The target is a bacterial DUF4911 domain-containing protein.

Target sequence: MREIKARIILLKLPVPKIGLFTALMDGSGRNAVVRTKEKKKDLVYVIATPDTYERTLEVLNYIKRHIPELEILGEVSSEELDIG

Starting nanobody, numbered sequentially along the chain: QVQLVESGGGSVQAGGSLRLSCAASGKISSLKTMGWFRQAPGKEREGVAALDLKFGWTYYADSVKGRFTVSLDNAKNTVYLQMNSLKPEDTALYYCAAARRHVLSLDALEKWDYWGQGTQVTVSA

This is the structural model for those sequences.
């Protein structure tokens, strides 16, 4: 049996900036998967692993220099994502 | 082992200012977040402000945004809470807290590893 324990960060940023955000995340080493929240388009999940979590926070800190409107809302559980 | 000691509480009239201090000692190199909580009589303890010690990210409760500022003096291992435009509703016992993890919001009390004993702030009308 394989256990995957995701570390999920909920963010808010302007919808027009989501493309830039995704490009910056991808260009920084692909430490996490980016997914918009289906019901709230200005909300974004960043899905990391325990091993990539700290690096992902470092990347988010870098991105805030380019997207100062970026808000880190918190860490959320996998149940909030409704990922089965 | 980390010890947190608050100071700077007191009584002030509405519209006044106070600055709280939280000095950390012990194994402080393990800390990633420090913050401030408060508890008014008959209410649940609530988050007020927090500061990520590595990234400098700050978090504030909506009720204090624009009035309170959290800051760090690295040389003294001390976190401050500057409280301006105080209201009677700010009356509470204020606690310093610290965590060995990056706590990314004020909501999760269980993620905070160390707590001070609190300092009383009283704001009279």
């Amino acid at each position: 049996m394989r256990e995957i324990k995701a570390r999920i960060i909920l963010l808010k940023l302007p919808v027009p900036k989501i493309g830039l955000f995704t490009a910056l995340m991808d260009g920084s080493g692909r430490n996490a998967v980016v997914r918009t929240k289906e019901k709230k388009k200005d909300l974004v999940y960043v899905i990391a692993t325990p091993d990539t979590y700290e690096r992902t926070l470092e990347v988010l800190n870098y991105i805030k220099r380019h997207i100062p409107e970026l808000e880190i809302l918190g860490e959320v559980s996998s149940e909030e994502l409704d990922i089965g | 082992q980390v010890q947190l000691v608050e100071s700077g509480g007191g009584s002030v009239q509405a519209g006044g200012s106070l600055r709280l201090s939280c000095a950390a000692s012990g194994k402080i190199s393990s800390l990633k977040t420090m913050g401030w909580f408060r508890q008014a009589p008959g209410k649940e303890r609530e988050g007020v402000a927090a500061l990520d010690l590595k990234f400098g990210w700050t978090y504030y409760a909506d009720s204090v945004k624009g009035r309170f500022t959290v800051s760090l003096d690295n040389a003294k291992n001390t976190v401050y809470l500057q409280m301006n435009s105080l209201k009677p509703e700010d009356t509470a016992l204020y606690y310093c807290a610290a965590a060995r993890r990056h706590v990314l919001s004020l909501d999760a009390l269980e993620k905070w590893d160390y707590w001070g004993q609190g300092t009383q702030v009283t704001v009279s009308a």

All structures and binding changes here are computed predictions, not experimental observations.

Step 1 makes K54N and W57F in the binder's CDR2: a far worse binder, by prediction. In the parent, K54 forms salt bridges with target E54 and E58, while W57 lies against target L57, N61, K64 and I72 and hydrogen-bonds to N61. Asparagine lacks the charge and phenylalanine the ring NH, but the variant cannot be placed reliably, and either loss could be responsible.

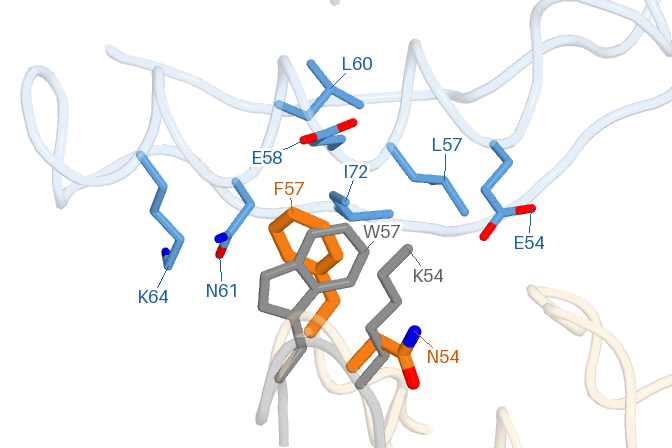
W57F and K54N, with old side chains in gray, new ones in orange, and target residues including E54, E58 and N61 in blue. Only one of the repeated predictions is pictured each time, with dashes for its possible hydrogen bonds; a bond that most other predictions lack is treated as absent in the text.

Following F55Y in CDR2 and L104M in CDR3, the modelled complex is less stable. Tyrosine keeps the phenylalanine's contacts with target L57, E58 and N61. Methionine holds on to target G74 but trades I9 and I72 for L57 and E75. Binder K54 also loses its bridge to target E54. The two substitutions' effects cannot be separated.

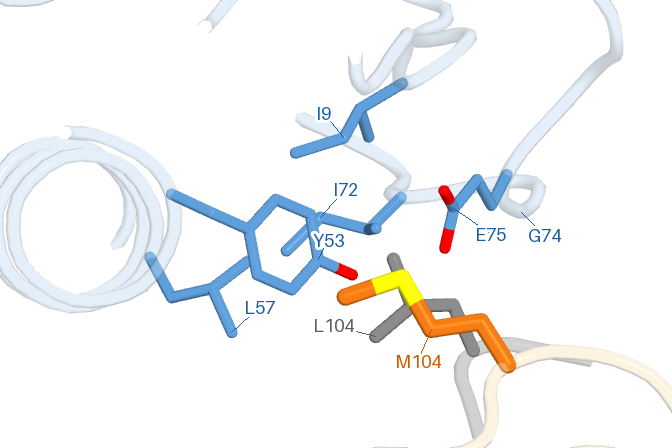
L104M among target I9, L57, I72, G74 and E75.

The complex bearing F55L alone is predicted to be looser than the parent's. Leucine still touches target L57 and N61 but not E58, and binder K54 again loses target E54. A broad ring probably covers this helix surface better than a branched chain.

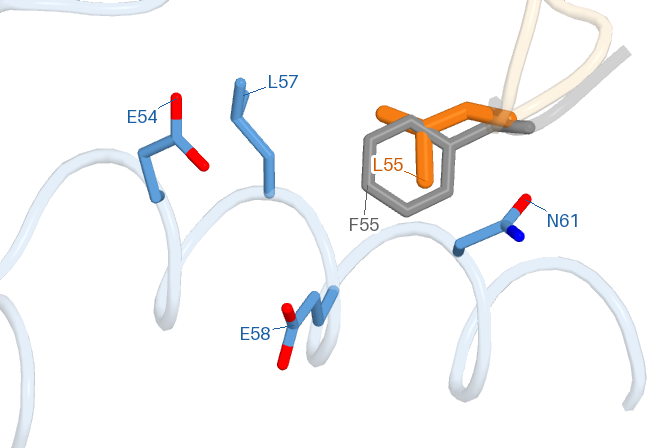
F55L beside target L57, E58 and N61.

With W57L, predicted affinity falls sharply. No dependable pose emerges, so there are no new contacts to inspect. Leucine is much smaller than tryptophan and has no side-chain donor for target N61, which suggests that greasiness alone is insufficient here.

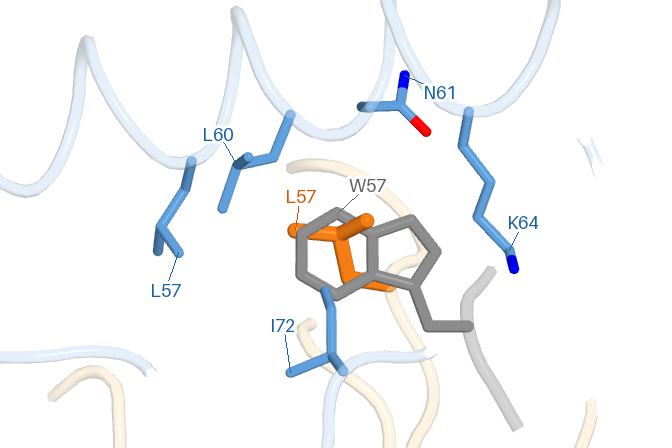
W57L with target L57, N61, K64 and I72.

Predicted affinity after K54R and Y59H, both in CDR2: improved. Arginine retains the bridges to target E54 and E58. Where tyrosine only grazed target I72, histidine hydrogen-bonds to E71 and rests on L73. The binder shifts, so that its R101 pairs with target E75, though near the like-charged R7, and its H102 makes a backbone hydrogen bond with E75. In exchange, H102 releases target E54, and binder L104 leaves target I9 and G74. Both substitutions carry forward into the new parent.

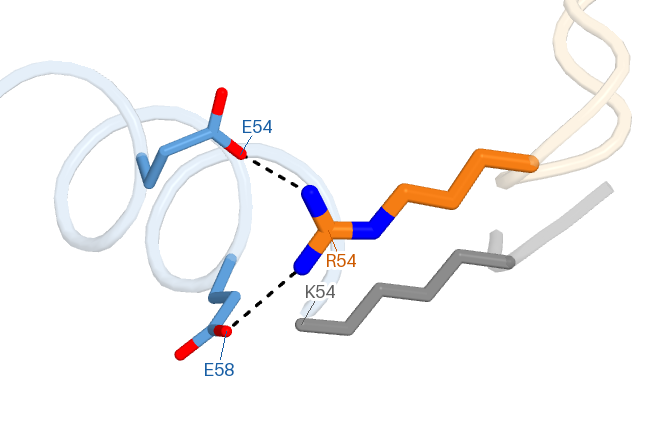
K54R facing target E54 and E58.

Step 6 combines F55Y with R101K in CDR3: a much worse binder in the model. The parent's F55 sits on the target helix and its R101 bridges to target E75. An added hydroxyl or a shorter cation might disturb these, but without a credible pose the cause stays open.

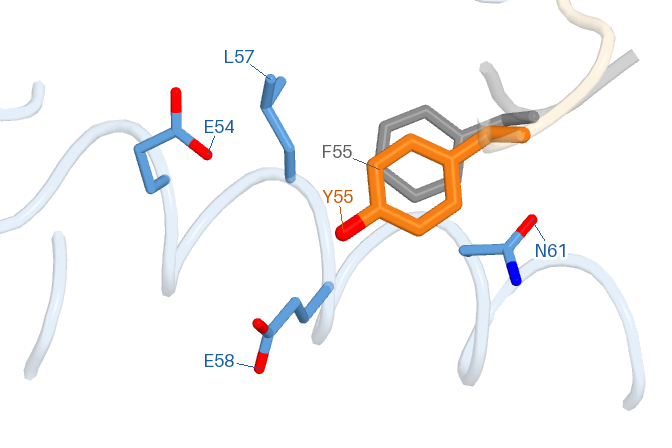
F55Y with target E54, L57, E58 and N61.

Following K111D in CDR3, the computed complex is far less stable. Lysine hydrogen-bonds to the backbone of target E75 and forms a salt bridge with E80; aspartate finds no lasting partner. Binder H59 also loses target E71 and L73, and new contacts with target E54 do not make up the difference. A negative charge is plausibly unwelcome near these glutamates.

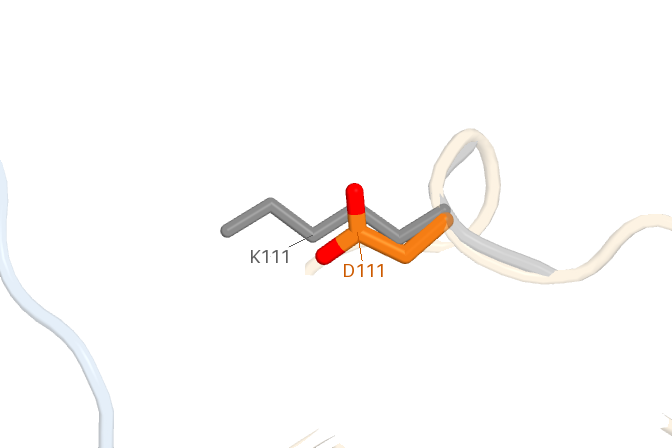
K111D, with the old binder overlaid on the new pose and no target residue near enough to draw.

The complex bearing the reversion H59Y is predicted to be looser than the parent's. Tyrosine gives up target E71 and L73 and merely brushes I72. The pose shifts, and CDR3 loses its backbone hydrogen bonds to target L73 and E75. Because binder R54 stays, this step isolates the benefit of histidine, which seems to favor a pose that pairs CDR3 with the target strand.

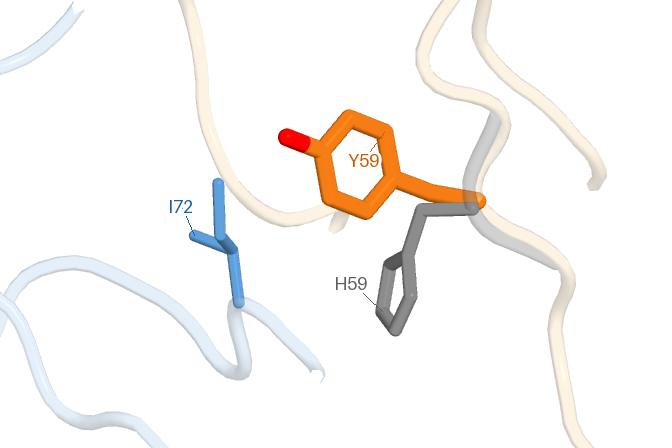
H59Y near target I72, with the old binder overlaid on the new pose.

With R54N in the binder, affinity is expected to drop steeply. The bridges to target E54 and E58 vanish with nothing persistent in their place, and binder H59 loses its bond to target E71. This acidic patch appears to need a long, positive side chain.

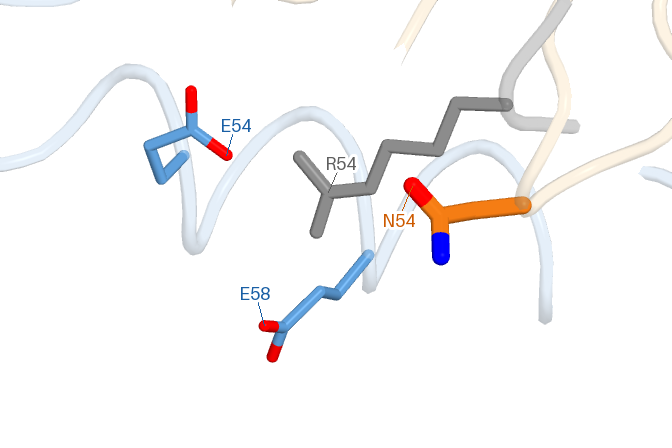
R54N opposite target E54 and E58.

Predicted affinity after R54S and R101K: greatly reduced. Both arginines' salt bridges go, and neither replacement holds a stable contact. The pose moves, taking binder H59 off target E71 and L73. The result fits a need for charge at binder position 54, though R101K may contribute.

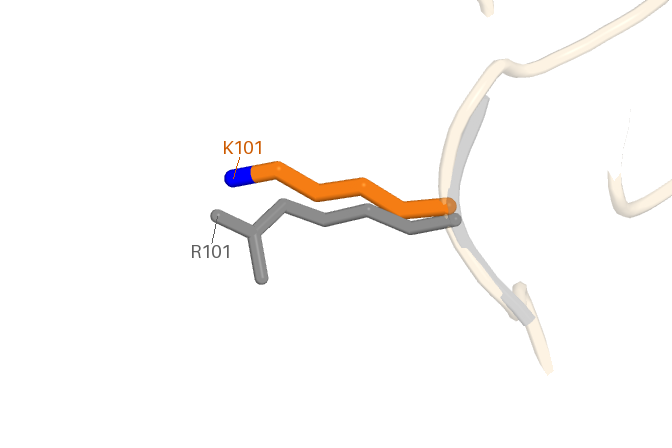
R101K, with the old binder superimposed on the new pose and no target residue within drawing range.

Step 11 pairs R101K with K111H: a worse binder, as modelled. Lysine at 101 scarcely reaches target E75, and histidine at 111 keeps neither the bond to that residue's backbone nor the bridge to target E80. Weaker electrostatic pairing is a likely explanation, but each substitution's share is unknown.

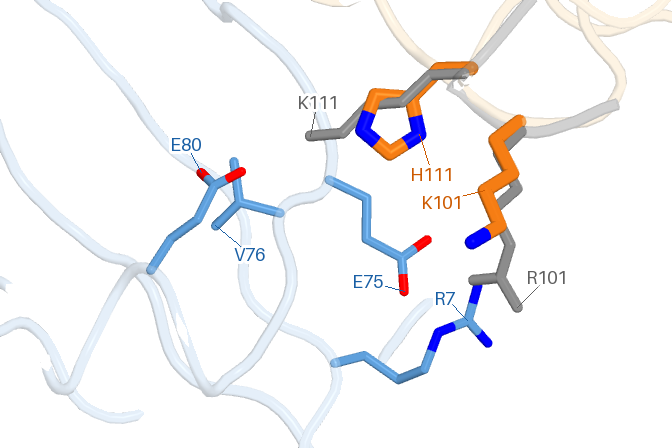
K111H and R101K with target R7, E75, V76 and E80.

Following H102L in CDR3, the predicted complex is more stable. Histidine leans on target L57, whereas leucine settles against G74, and the backbone bond to E75 survives. Binder W57 also gains contact with target L60. Glycine leaves the strand surface open, and a nonpolar side chain may cover it more comfortably. This variant becomes the parent.

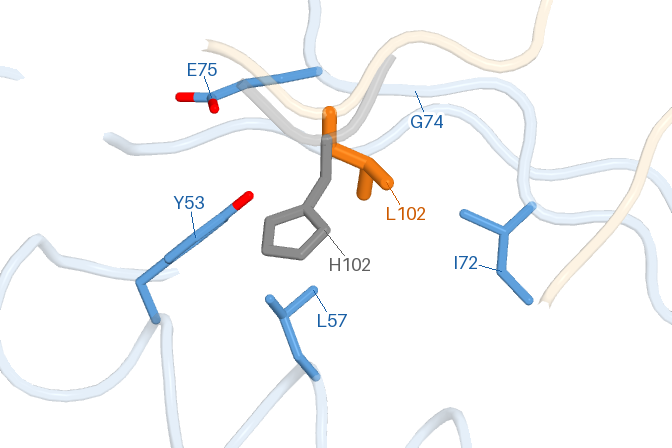
H102L among target L57, G74 and E75.

The complex bearing F55M is computed to be looser than the parent's. Methionine touches the same target residues, L57, E58 and N61, so the contacts do not explain the loss. As with leucine, the missing flat, rigid ring may matter.

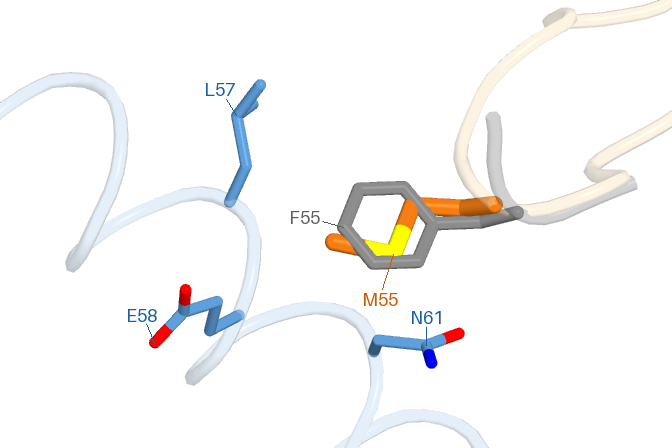
F55M against target L57, E58 and N61.

With S105A and K111H in CDR3, predicted affinity stays about the same, and the parent is kept. Alanine preserves serine's packing and backbone hydrogen bond with target L73, neither of which seems to need the hydroxyl. Histidine again drops the lysine's links to target E75 and E80. Either those links are dispensable here or alanine offsets their loss.

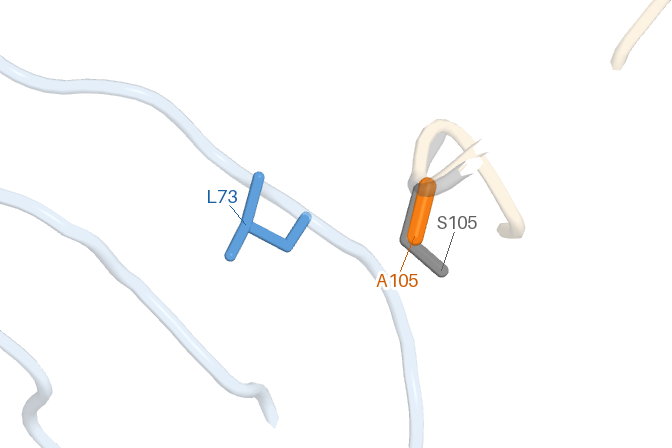
S105A next to target L73.

Predicted affinity after W57N in the binder: reduced. Asparagine keeps a hydrogen bond to target N61 and touches K64, but abandons L57, L60 and I72. Set beside the leucine result, this suggests that tryptophan serves both as a hydrogen-bond donor and as a broad nonpolar surface.

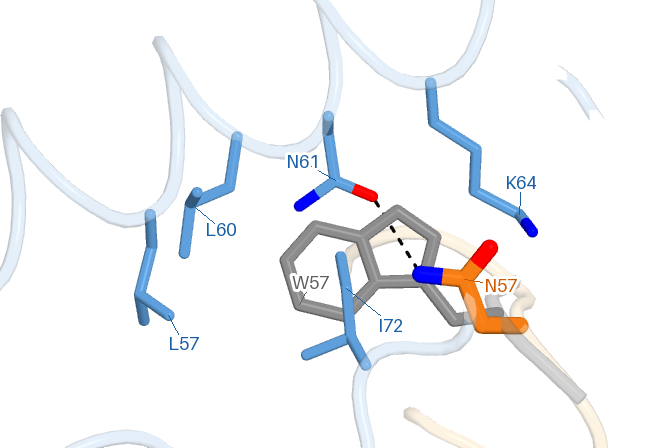
W57N with target L57, L60, N61, K64 and I72.

Step 16 makes F55L and H59M: a far worse binder, by prediction. The ring on the target helix and the histidine bonded to target E71 are both removed, and no trustworthy pose results. Each position has already proved sensitive alone, so both may contribute.

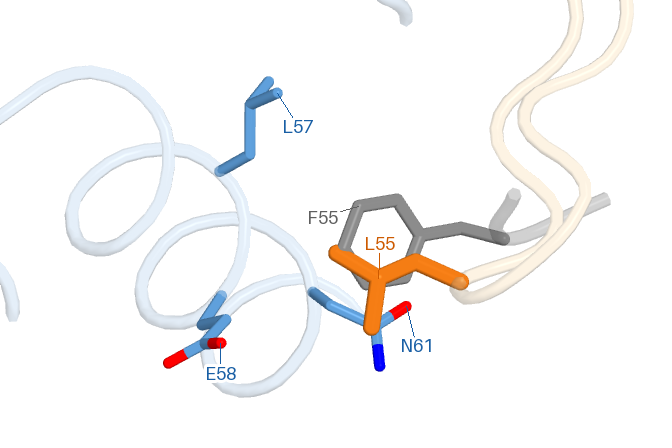
F55L alongside target L57, E58 and N61.

The best design overall comes from step 12. It carries K54R, Y59H and H102L, has a confidently modelled interface, and is predicted to bind better than the starting nanobody.

Its sequence: QVQLVESGGGSVQAGGSLRLSCAASGKISSLKTMGWFRQAPGKEREGVAALDLRFGWTHYADSVKGRFTVSLDNAKNTVYLQMNSLKPEDTALYYCAAARRLVLSLDALEKWDYWGQGTQVTVSA

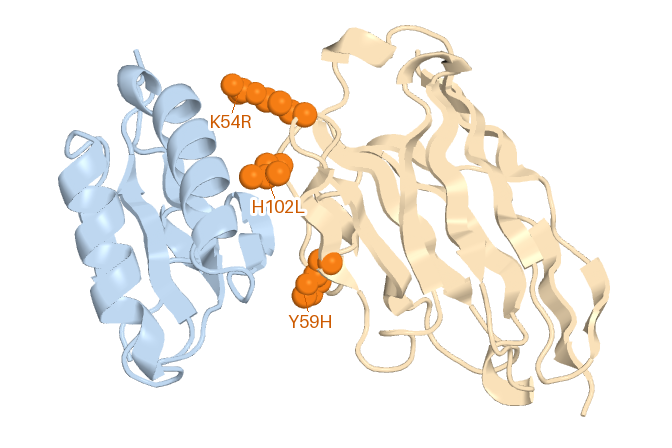
The whole final complex, with the target in pale blue, the binder in pale orange, and side chains that differ from the start as orange spheres.

The predictions favor a binder that grips both a helix of the target and the neighboring strand. On the helix side, CDR2 needs a long cation at 54 for target E54 and E58, phenylalanine at 55 over L57, E58 and N61, and tryptophan at 57 to bond with N61 while spanning L57, L60, K64 and I72.

On the strand side, the predictions favor histidine at binder position 59 for target E71 and L73, and leucine at 102 over target G74. Binder residues 102, 104 and 105 supply backbone hydrogen bonds to target E75 and L73, with L104 also covering I72 and L73. Arginine is the cautious choice at binder position 101, although lysine was never tried alone and the final model shows R101 near target R7 without its earlier salt bridge. Binder K111 reaches target E80, but avoiding a negative charge there may matter more than keeping that bridge.

The substitutions to avoid, by these predictions, are short neutral residues at binder position 54, nonaromatic ones at 55, smaller ones at 57, tyrosine at 59 and aspartate at 111.